Designing a minibinder for a halobacterial output domain

Target, a halobacterial output domain-containing protein from Halobacteria: MVGTTLAELRDRIETLASSDGEYYLVCARTGDRPVPAAEARFDSRSTAQRAARATERYRRALRRYDPRLPHYDVVVCQAVEPRVTGERPAGDSTDEGAPADTGSGDASAEPTRRRRIDFCHSVAAAVFETLSAAGHDAVESAVMDTYFDLAETVDDLDDLCVCLLESMATELDRRLTPDERADVLADAAGRLPPVESGRRPIPAAFSHLRDRGLLDGYVESPPSASTDGGTRSVVVRLSGYALSPRNGRLPVLPLVLALYRGAGDGPPAALRAVHVDGDWRLTLVYTRDGGPEELASVPIRSAL

Starting binder, 65 residues: MSRERREARRLFFRVSIIFAPYEDFENQSYRRFRSLDDGELERFRRLAEEALDTGDASALRDFLR

Structure prediction before any mutation:
Amino acid sequence: MVGTTLAELRDRIETLASSDGEYYLVCARTGDRPVPAAEARFDSRSTAQRAARATERYRRALRRYDPRLPHYDVVVCQAVEPRVTGERPAGDSTDEGAPADTGSGDASAEPTRRRRIDFCHSVAAAVFETLSAAGHDAVESAVMDTYFDLAETVDDLDDLCVCLLESMATELDRRLTPDERADVLADAAGRLPPVESGRRPIPAAFSHLRDRGLLDGYVESPPSASTDGGTRSVVVRLSGYALSPRNGRLPVLPLVLALYRGAGDGPPAALRAVHVDGDWRLTLVYTRDGGPEELASVPIRSAL
Amino acid sequence: MSRERREARRLFFRVSIIFAPYEDFENQSYRRFRSLDDGELERFRRLAEEALDTGDASALRDFLR
Repeated sequence: MVGTTLAELRDRIETLASSDGEYYLVCARTGDRPVPAAEARFDSRSTAQRAARATERYRRALRRYDPRLPHYDVVVCQAVEPRVTGERPAGDSTDEGAPADTGSGDASAEPTRRRRIDFCHSVAAAVFETLSAAGHDAVESAVMDTYFDLAETVDDLDDLCVCLLESMATELDRRLTPDERADVLADAAGRLPPVESGRRPIPAAFSHLRDRGLLDGYVESPPSASTDGGTRSVVVRLSGYALSPRNGRLPVLPLVLALYRGAGDGPPAALRAVHVDGDWRLTLVYTRDGGPEELASVPIRSAL
Repeated sequence: MSRERREARRLFFRVSIIFAPYEDFENQSYRRFRSLDDGELERFRRLAEEALDTGDASALRDFLR
């Protein structure tokens, strides 16, 4: 994981803490002590400021899982002698955790865009850390080279993170064998938050992507009555899918990771795509005999 | 490309993925990173490792401005 885990952030705050410290952290708006540093003390203002930033990062990471969680304006306070003559100065000198909005003005669209950016970076981090741990240096280098090229030319963070996932899918398909790719995807999925249960695995995966802003909607076709000796097909039509085709292939990296992460049968043995009136129609094929082949991106078939 | 430059590129990629959504760690930071000489590259590495350790990229962001 390129990103720092919640457990690592808690450990970092604990390392900074000293039971005899005179400084502690509060939320400027409420006076509450912020989890995970609620009972922590620190020896110096600079150490406490480092802990405050780690605490804010911890709170920000929690919001990736639940964006409705409040922002905490974490500030450093100094404990005074028991004979305090007054309260510490009012928080005018404290930095409010004011929204980091750049002033775009469209509040209804901003949460979806932020969720998409957060999710794309989480996927990218999971895949990159897996490539690094497994020693896939050529794939790792190719992904980094492509990211650097994109960073030169793509100005919008939304577009950059989507383009990164498109490029990762291409490099995984181009440079790994099917077995290596399956191992990387399964391991990367283990680094991601769980897909919510309570639905059949296929609807759960597509709802997961919709809730993260990678597609607007999906419709699963009614099951066909025909079966072919243990072969099962599921057809799903996607609207508003965020990733674009490359070299005749549709990148499906986030979808496949969601299928690996879910409770179901995992990814299909084969996945095919047809472009239909601005939508994508995916056919997921499950067989007993087939192993996964092209799981990070899939061939686009002609409608003819 | 030297080993030092290769390791710095890997480090830059990591900090970009981690901090871009939370800090104004924008695309022009890559252009600045590409322009660093060997001495600046060493300072970049220390700042990036410190950012990863502490979770605070403000000094790194200012350096890459």

The site is a largely helical surface of the target. The binder's first helix lies against the target's A125, F128, M144, Y147 and F148, with salt bridges to E129, E140 and D145, while its second helix meets F148, A151 and E152. Throughout, residues numbered above 100 are the target's and the rest are the binder's. All structures and binding effects here are computed, and only experiments could confirm them.

Problem: Round 1 changes R to Y at position 14 and E to Q at position 40. R14 forms a salt bridge with E129, while E40 has no lasting target contact. How does the pair fare?

Solution: It is a poorer predicted binder than the start, which is retained. No reliable pose emerges. The lost charge pair may matter, but the two edits cannot be separated.

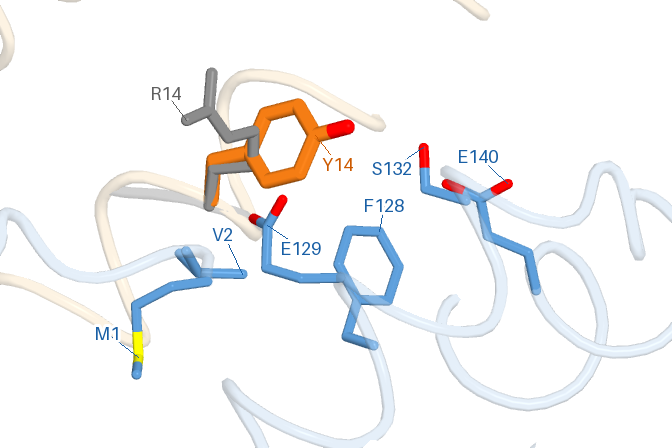
R to Y at position 14, overlaid on the earlier pose near F128, E129 and S132, with the old side chain gray, the new one orange and target residues blue. These views use one predicted model apiece and draw its polar contacts as dashes; the text goes by what most predictions agree on, which may be fewer bonds.

Problem: Round 2 changes S to M at position 16, where the first helix rests on Y147. What does a longer side chain do?

Solution: The modelled interaction gets stronger, and this becomes the best design so far. The binder shifts, and M16 only grazes H121 and Y147. A greasy, helix-friendly methionine may help seat the helix, though such light contacts explain little.

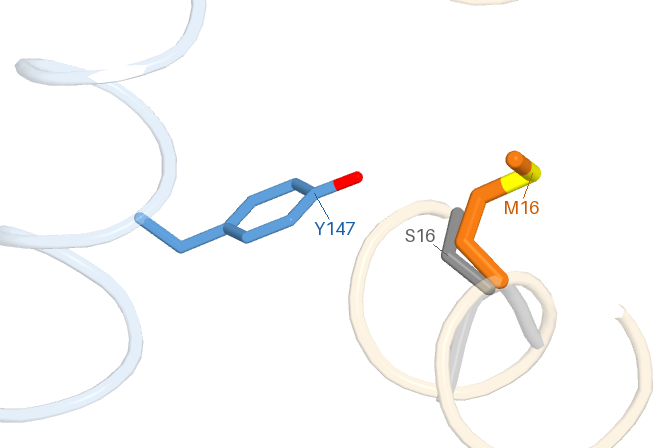
S to M at position 16, beside Y147.

Problem: Round 3 changes F to L at position 13, Y to L at position 30 and R to I at position 31. F13 nestles among F128, M144, Y147, F148 and L164. Y30 lies against F148, A151 and E152, hydrogen bonding to the last, and R31 has no regular partner. Can aliphatic side chains substitute?

Solution: The variant scores below the best design so far and is dropped. Its placement is uncertain. Leucine may underfill the hydrophobic space around F13, but any of the edits could contribute.

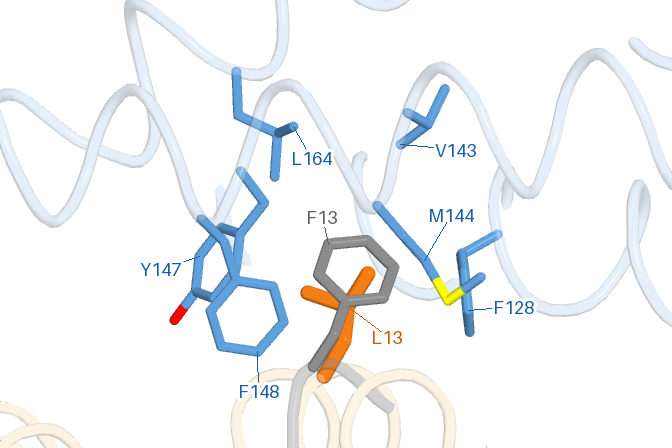
F to L at position 13, among F128, M144, Y147, F148 and L164.

Problem: Round 4 changes R to E at position 9, R to Y at position 14 and I to V at position 18. R9 leans on F148, R14 touches F128 and pairs with E129, and I18 brushes A125. How much do these charges matter?

Solution: Predicted binding is about level, so the edits are not kept. E9 still touches F148, Y14 meets F128 and hydrogen bonds to E129, and V18 loses touch. R6 gains bonds to S141 and D145, and R10 settles against E140, perhaps compensating. Neither replaced arginine appears indispensable in this combination.

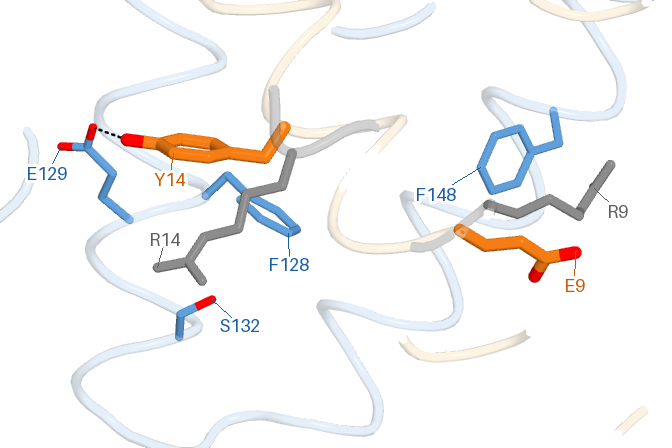
R to Y at position 14 and R to E at position 9, with F128, E129, S132 and F148.

Problem: Round 5 changes E to D at position 23, a second-helix residue without a consistent target contact. Does shortening it matter?

Solution: The variant scores alongside the best design so far, which stays. The pose moves, D23 just reaches R114, and P21 leaves H121. Keeping the charge at a loosely engaged position plausibly changes little.

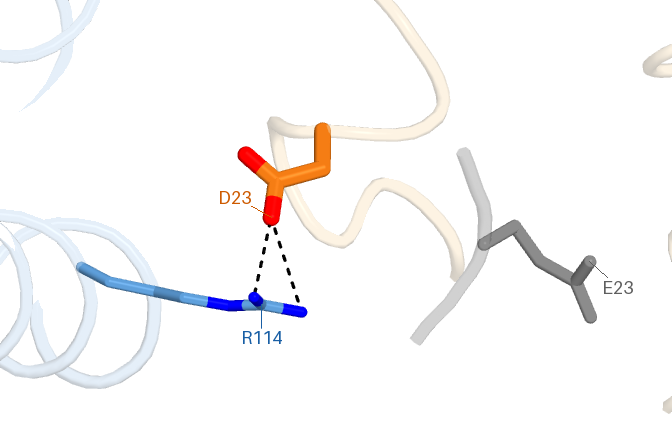
E to D at position 23, near R114.

Problem: Round 6 changes R to F at position 9, which lies against F148. How does one ring suit another?

Solution: The modelled interaction gets much weaker, and the edit is discarded. No dependable pose is found. Since glutamate was accommodated in round 4, the position may prefer a flexible, polar-tipped chain to a rigid ring.

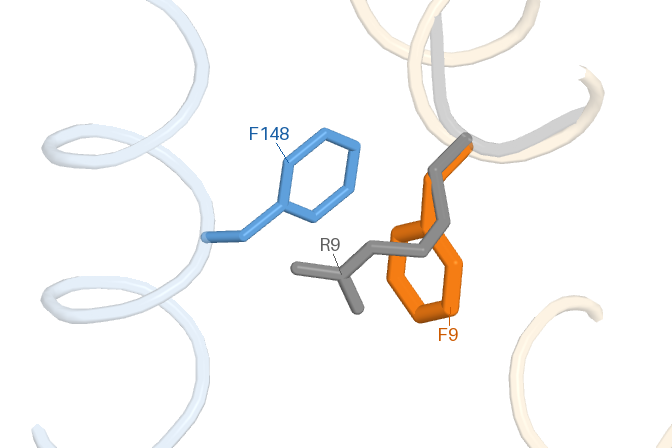
R to F at position 9, overlaid on the earlier pose beside F148.

Problem: Round 7 changes F to W at position 13, M to I at position 16 and I to V at position 17. F13 occupies the hydrophobic patch around M144, M16 skims H121 and Y147, and I17 contacts A125 and F128. What does reshaping this face do?

Solution: The result is a far poorer predicted binder and is set aside. It has no trustworthy placement. Tryptophan may crowd the patch, or the shorter, branched neighbours may fit badly; the effects are entangled.

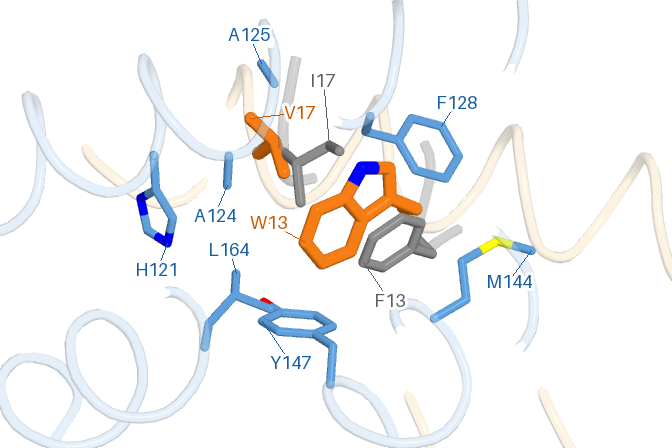
F to W at position 13 and I to V at position 17, with A125, F128, M144 and Y147.

Problem: Round 8 changes only Y to L at position 30. The tyrosine covers F148, A151 and E152 and hydrogen bonds to E152. Is it needed?

Solution: Predicted binding is essentially unchanged, and Y30 stays. L30 keeps F148 and A151 but gives up E152, so hydrophobic cover seems sufficient. This suggests that round 3's loss involved its other edits.

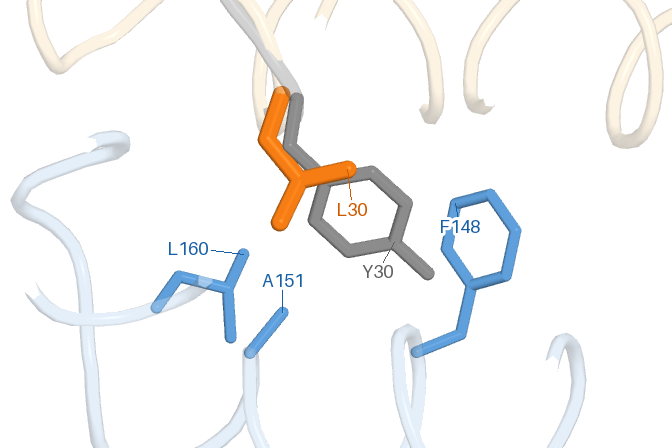
Y to L at position 30, with F148, A151 and L160.

Problem: Round 9 changes I to Y at position 17 and I to W at position 18. I17 sits on A125 and F128, and I18 lightly touches A125. How do large rings fare here?

Solution: This variant scores far below the best design so far and is not kept. The model cannot place it with confidence. Alanine's small side chain lets the helices approach closely, probably leaving too little room for both rings.

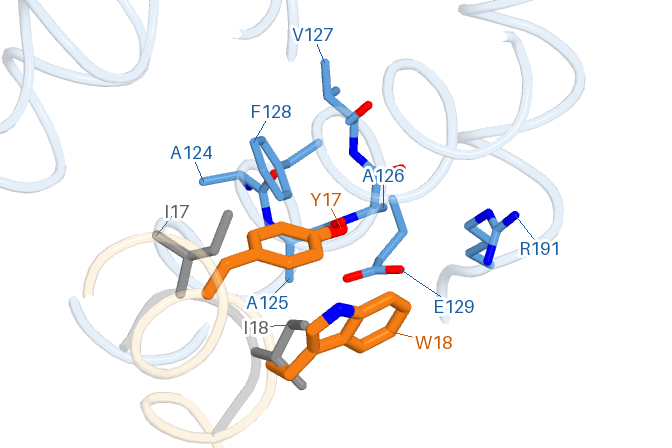
I to Y at position 17 and I to W at position 18, overlaid on the earlier pose near A124, A125, F128 and E129.

Problem: Round 10 changes R to G at position 9, removing the side chain that meets F148. What follows?

Solution: The modelled interaction gets far weaker, so R9 remains. The pose is unresolved. Glycine offers F148 no side chain and tends to loosen helices, whereas arginine and glutamate both supply a helix-friendly stem.

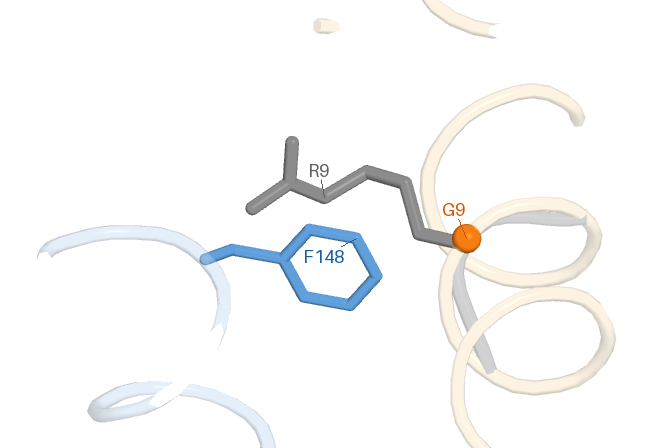
R to G at position 9, overlaid on the earlier pose beside F148.

Problem: Round 11 changes E to F at position 26 and N to W at position 27. E26 has no stable target contact, and N27 grazes D155 and L157. What do aromatics do on the second helix?

Solution: The variant is a much better predicted binder and becomes the best design so far. F26 nestles against Y147, L157 and L160, and W27 against A151, D155 and D156. As the pose shifts, F12 gains Y147, I17 gains A124 and E23 pairs with R113, while P21 leaves H121. Together the rings probably bury hydrophobic surface that the polar residues left uncovered.

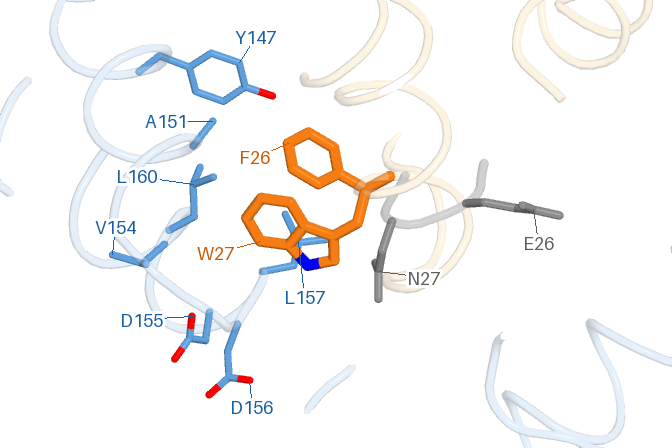
E to F at position 26 and N to W at position 27, with Y147, A151, D155, L157 and L160.

Problem: Round 12 changes P to S at position 21, in the loop between the first two helices, where proline now brushes L157. What does a more flexible loop do?

Solution: The modelled interaction gets weaker, and proline stays. S21 skims I117 and D118 in a shifted pose. R9 gains a salt bridge to D145, but I17 and A20 lose H121, and F12 loses Y147. With these neighbours, proline may help hold the loop in place.

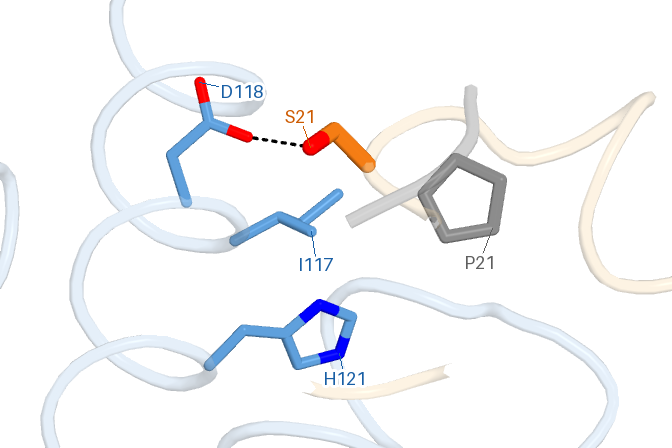
P to S at position 21, near I117, D118 and H121.

Problem: Round 13 changes R to K at position 10 and P to S at position 21. R10 lies across F128 and M144, hydrogen bonds to S132 and pairs with E140, while P21 grazes L157. Can lysine stand in?

Solution: The pair scores well below the best design so far and is dropped. No convincing pose appears. The loss exceeds that from serine alone, suggesting that lysine's charge cannot replace arginine's flat tip, which can bond to several partners.

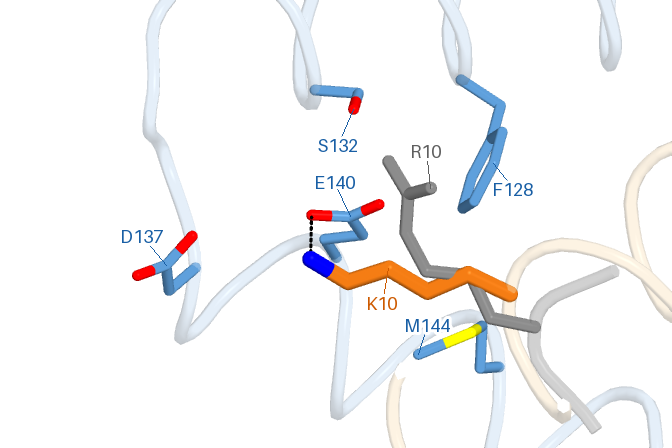
R to K at position 10, with F128, S132, E140 and M144.

Problem: Round 14 changes I to L at position 17, P to Y at position 21 and R to Y at position 34. I17 contacts H121, A124, A125 and F128, P21 brushes L157, and R34 forms a salt bridge with E152. How does this combination do?

Solution: It is a much poorer predicted binder and is not carried forward. In the shifted pose, L17 misses F128, Y21 meets R114, and Y34 only skims F148. F12 loses Y147 and A20 loses H121. The lost packing and charge pair may outweigh new contacts from R9 to D145 and R10 to E140.

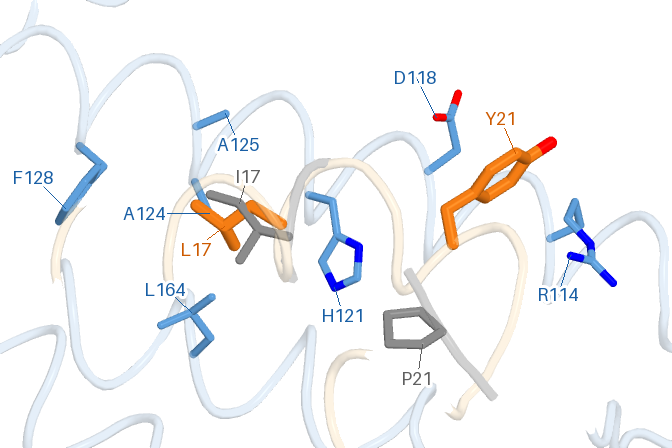
I to L at position 17 and P to Y at position 21, with R114, H121, A124, A125 and F128.

Problem: Round 15 changes R to Y at position 6, A to V at position 20 and P to S at position 21. R6 has no persistent contact, A20 rests on H121, and P21 grazes L157. What do they do together?

Solution: The modelled interaction gets stronger, and all three edits are kept. Y6 hydrogen bonds to S141 and lies on M144, and S21 meets D118. V20 and M16 form backbone hydrogen bonds with H121. The pose shifts, bringing M16 and I17 against Y147 as F12 leaves it and W27 leaves D156. Since serine alone was unfavorable, the gain likely depends on one or both accompanying edits.

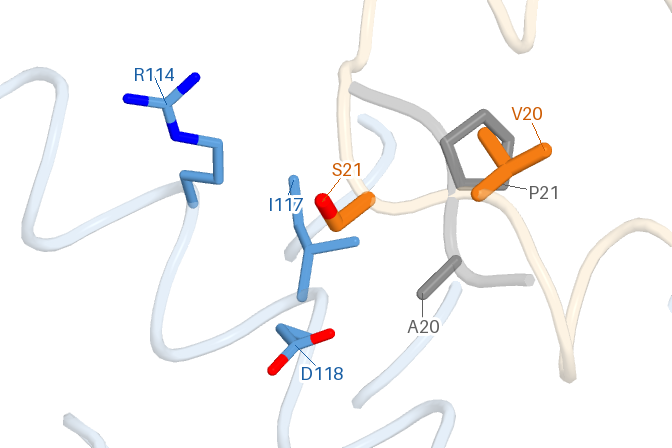
A to V at position 20 and P to S at position 21, with R114, I117 and D118.

The best design overall carries the edits of rounds 2, 11 and 15. It is a far better predicted binder than the start, with a confidently modelled interface.

Final sequence: MSRERYEARRLFFRVMIIFVSYEDFFWQSYRRFRSLDDGELERFRRLAEEALDTGDASALRDFLR

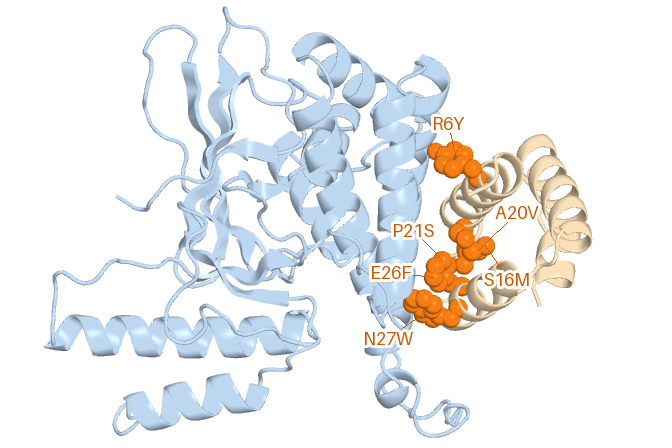
The final complex, with the target pale blue, the binder pale orange and the changed side chains as orange spheres.

The predictions favor a hydrophobic centre with polar anchors around it. On the first helix, that means F13 among F128, M144, Y147 and L164, a compact I17 against A124 and A125, and methionine over serine at position 16. On the second, they favor the aromatic pair F26 and W27 over Y147, A151, L157 and L160, with tyrosine or leucine at position 30 covering F148. Around the edge, they favor R10 for S132 and E140, a flexible, polar-tipped chain at position 9, and Y6, V20 and S21 as a set. R14 and R34 retain salt bridges to E129 and E152.

They disfavor glycine or phenylalanine at position 9, paired large rings at 17 and 18, and serine at 21 on its own. Lysine at 10 and replacements for F13 also warrant caution, although these were tried only alongside other edits.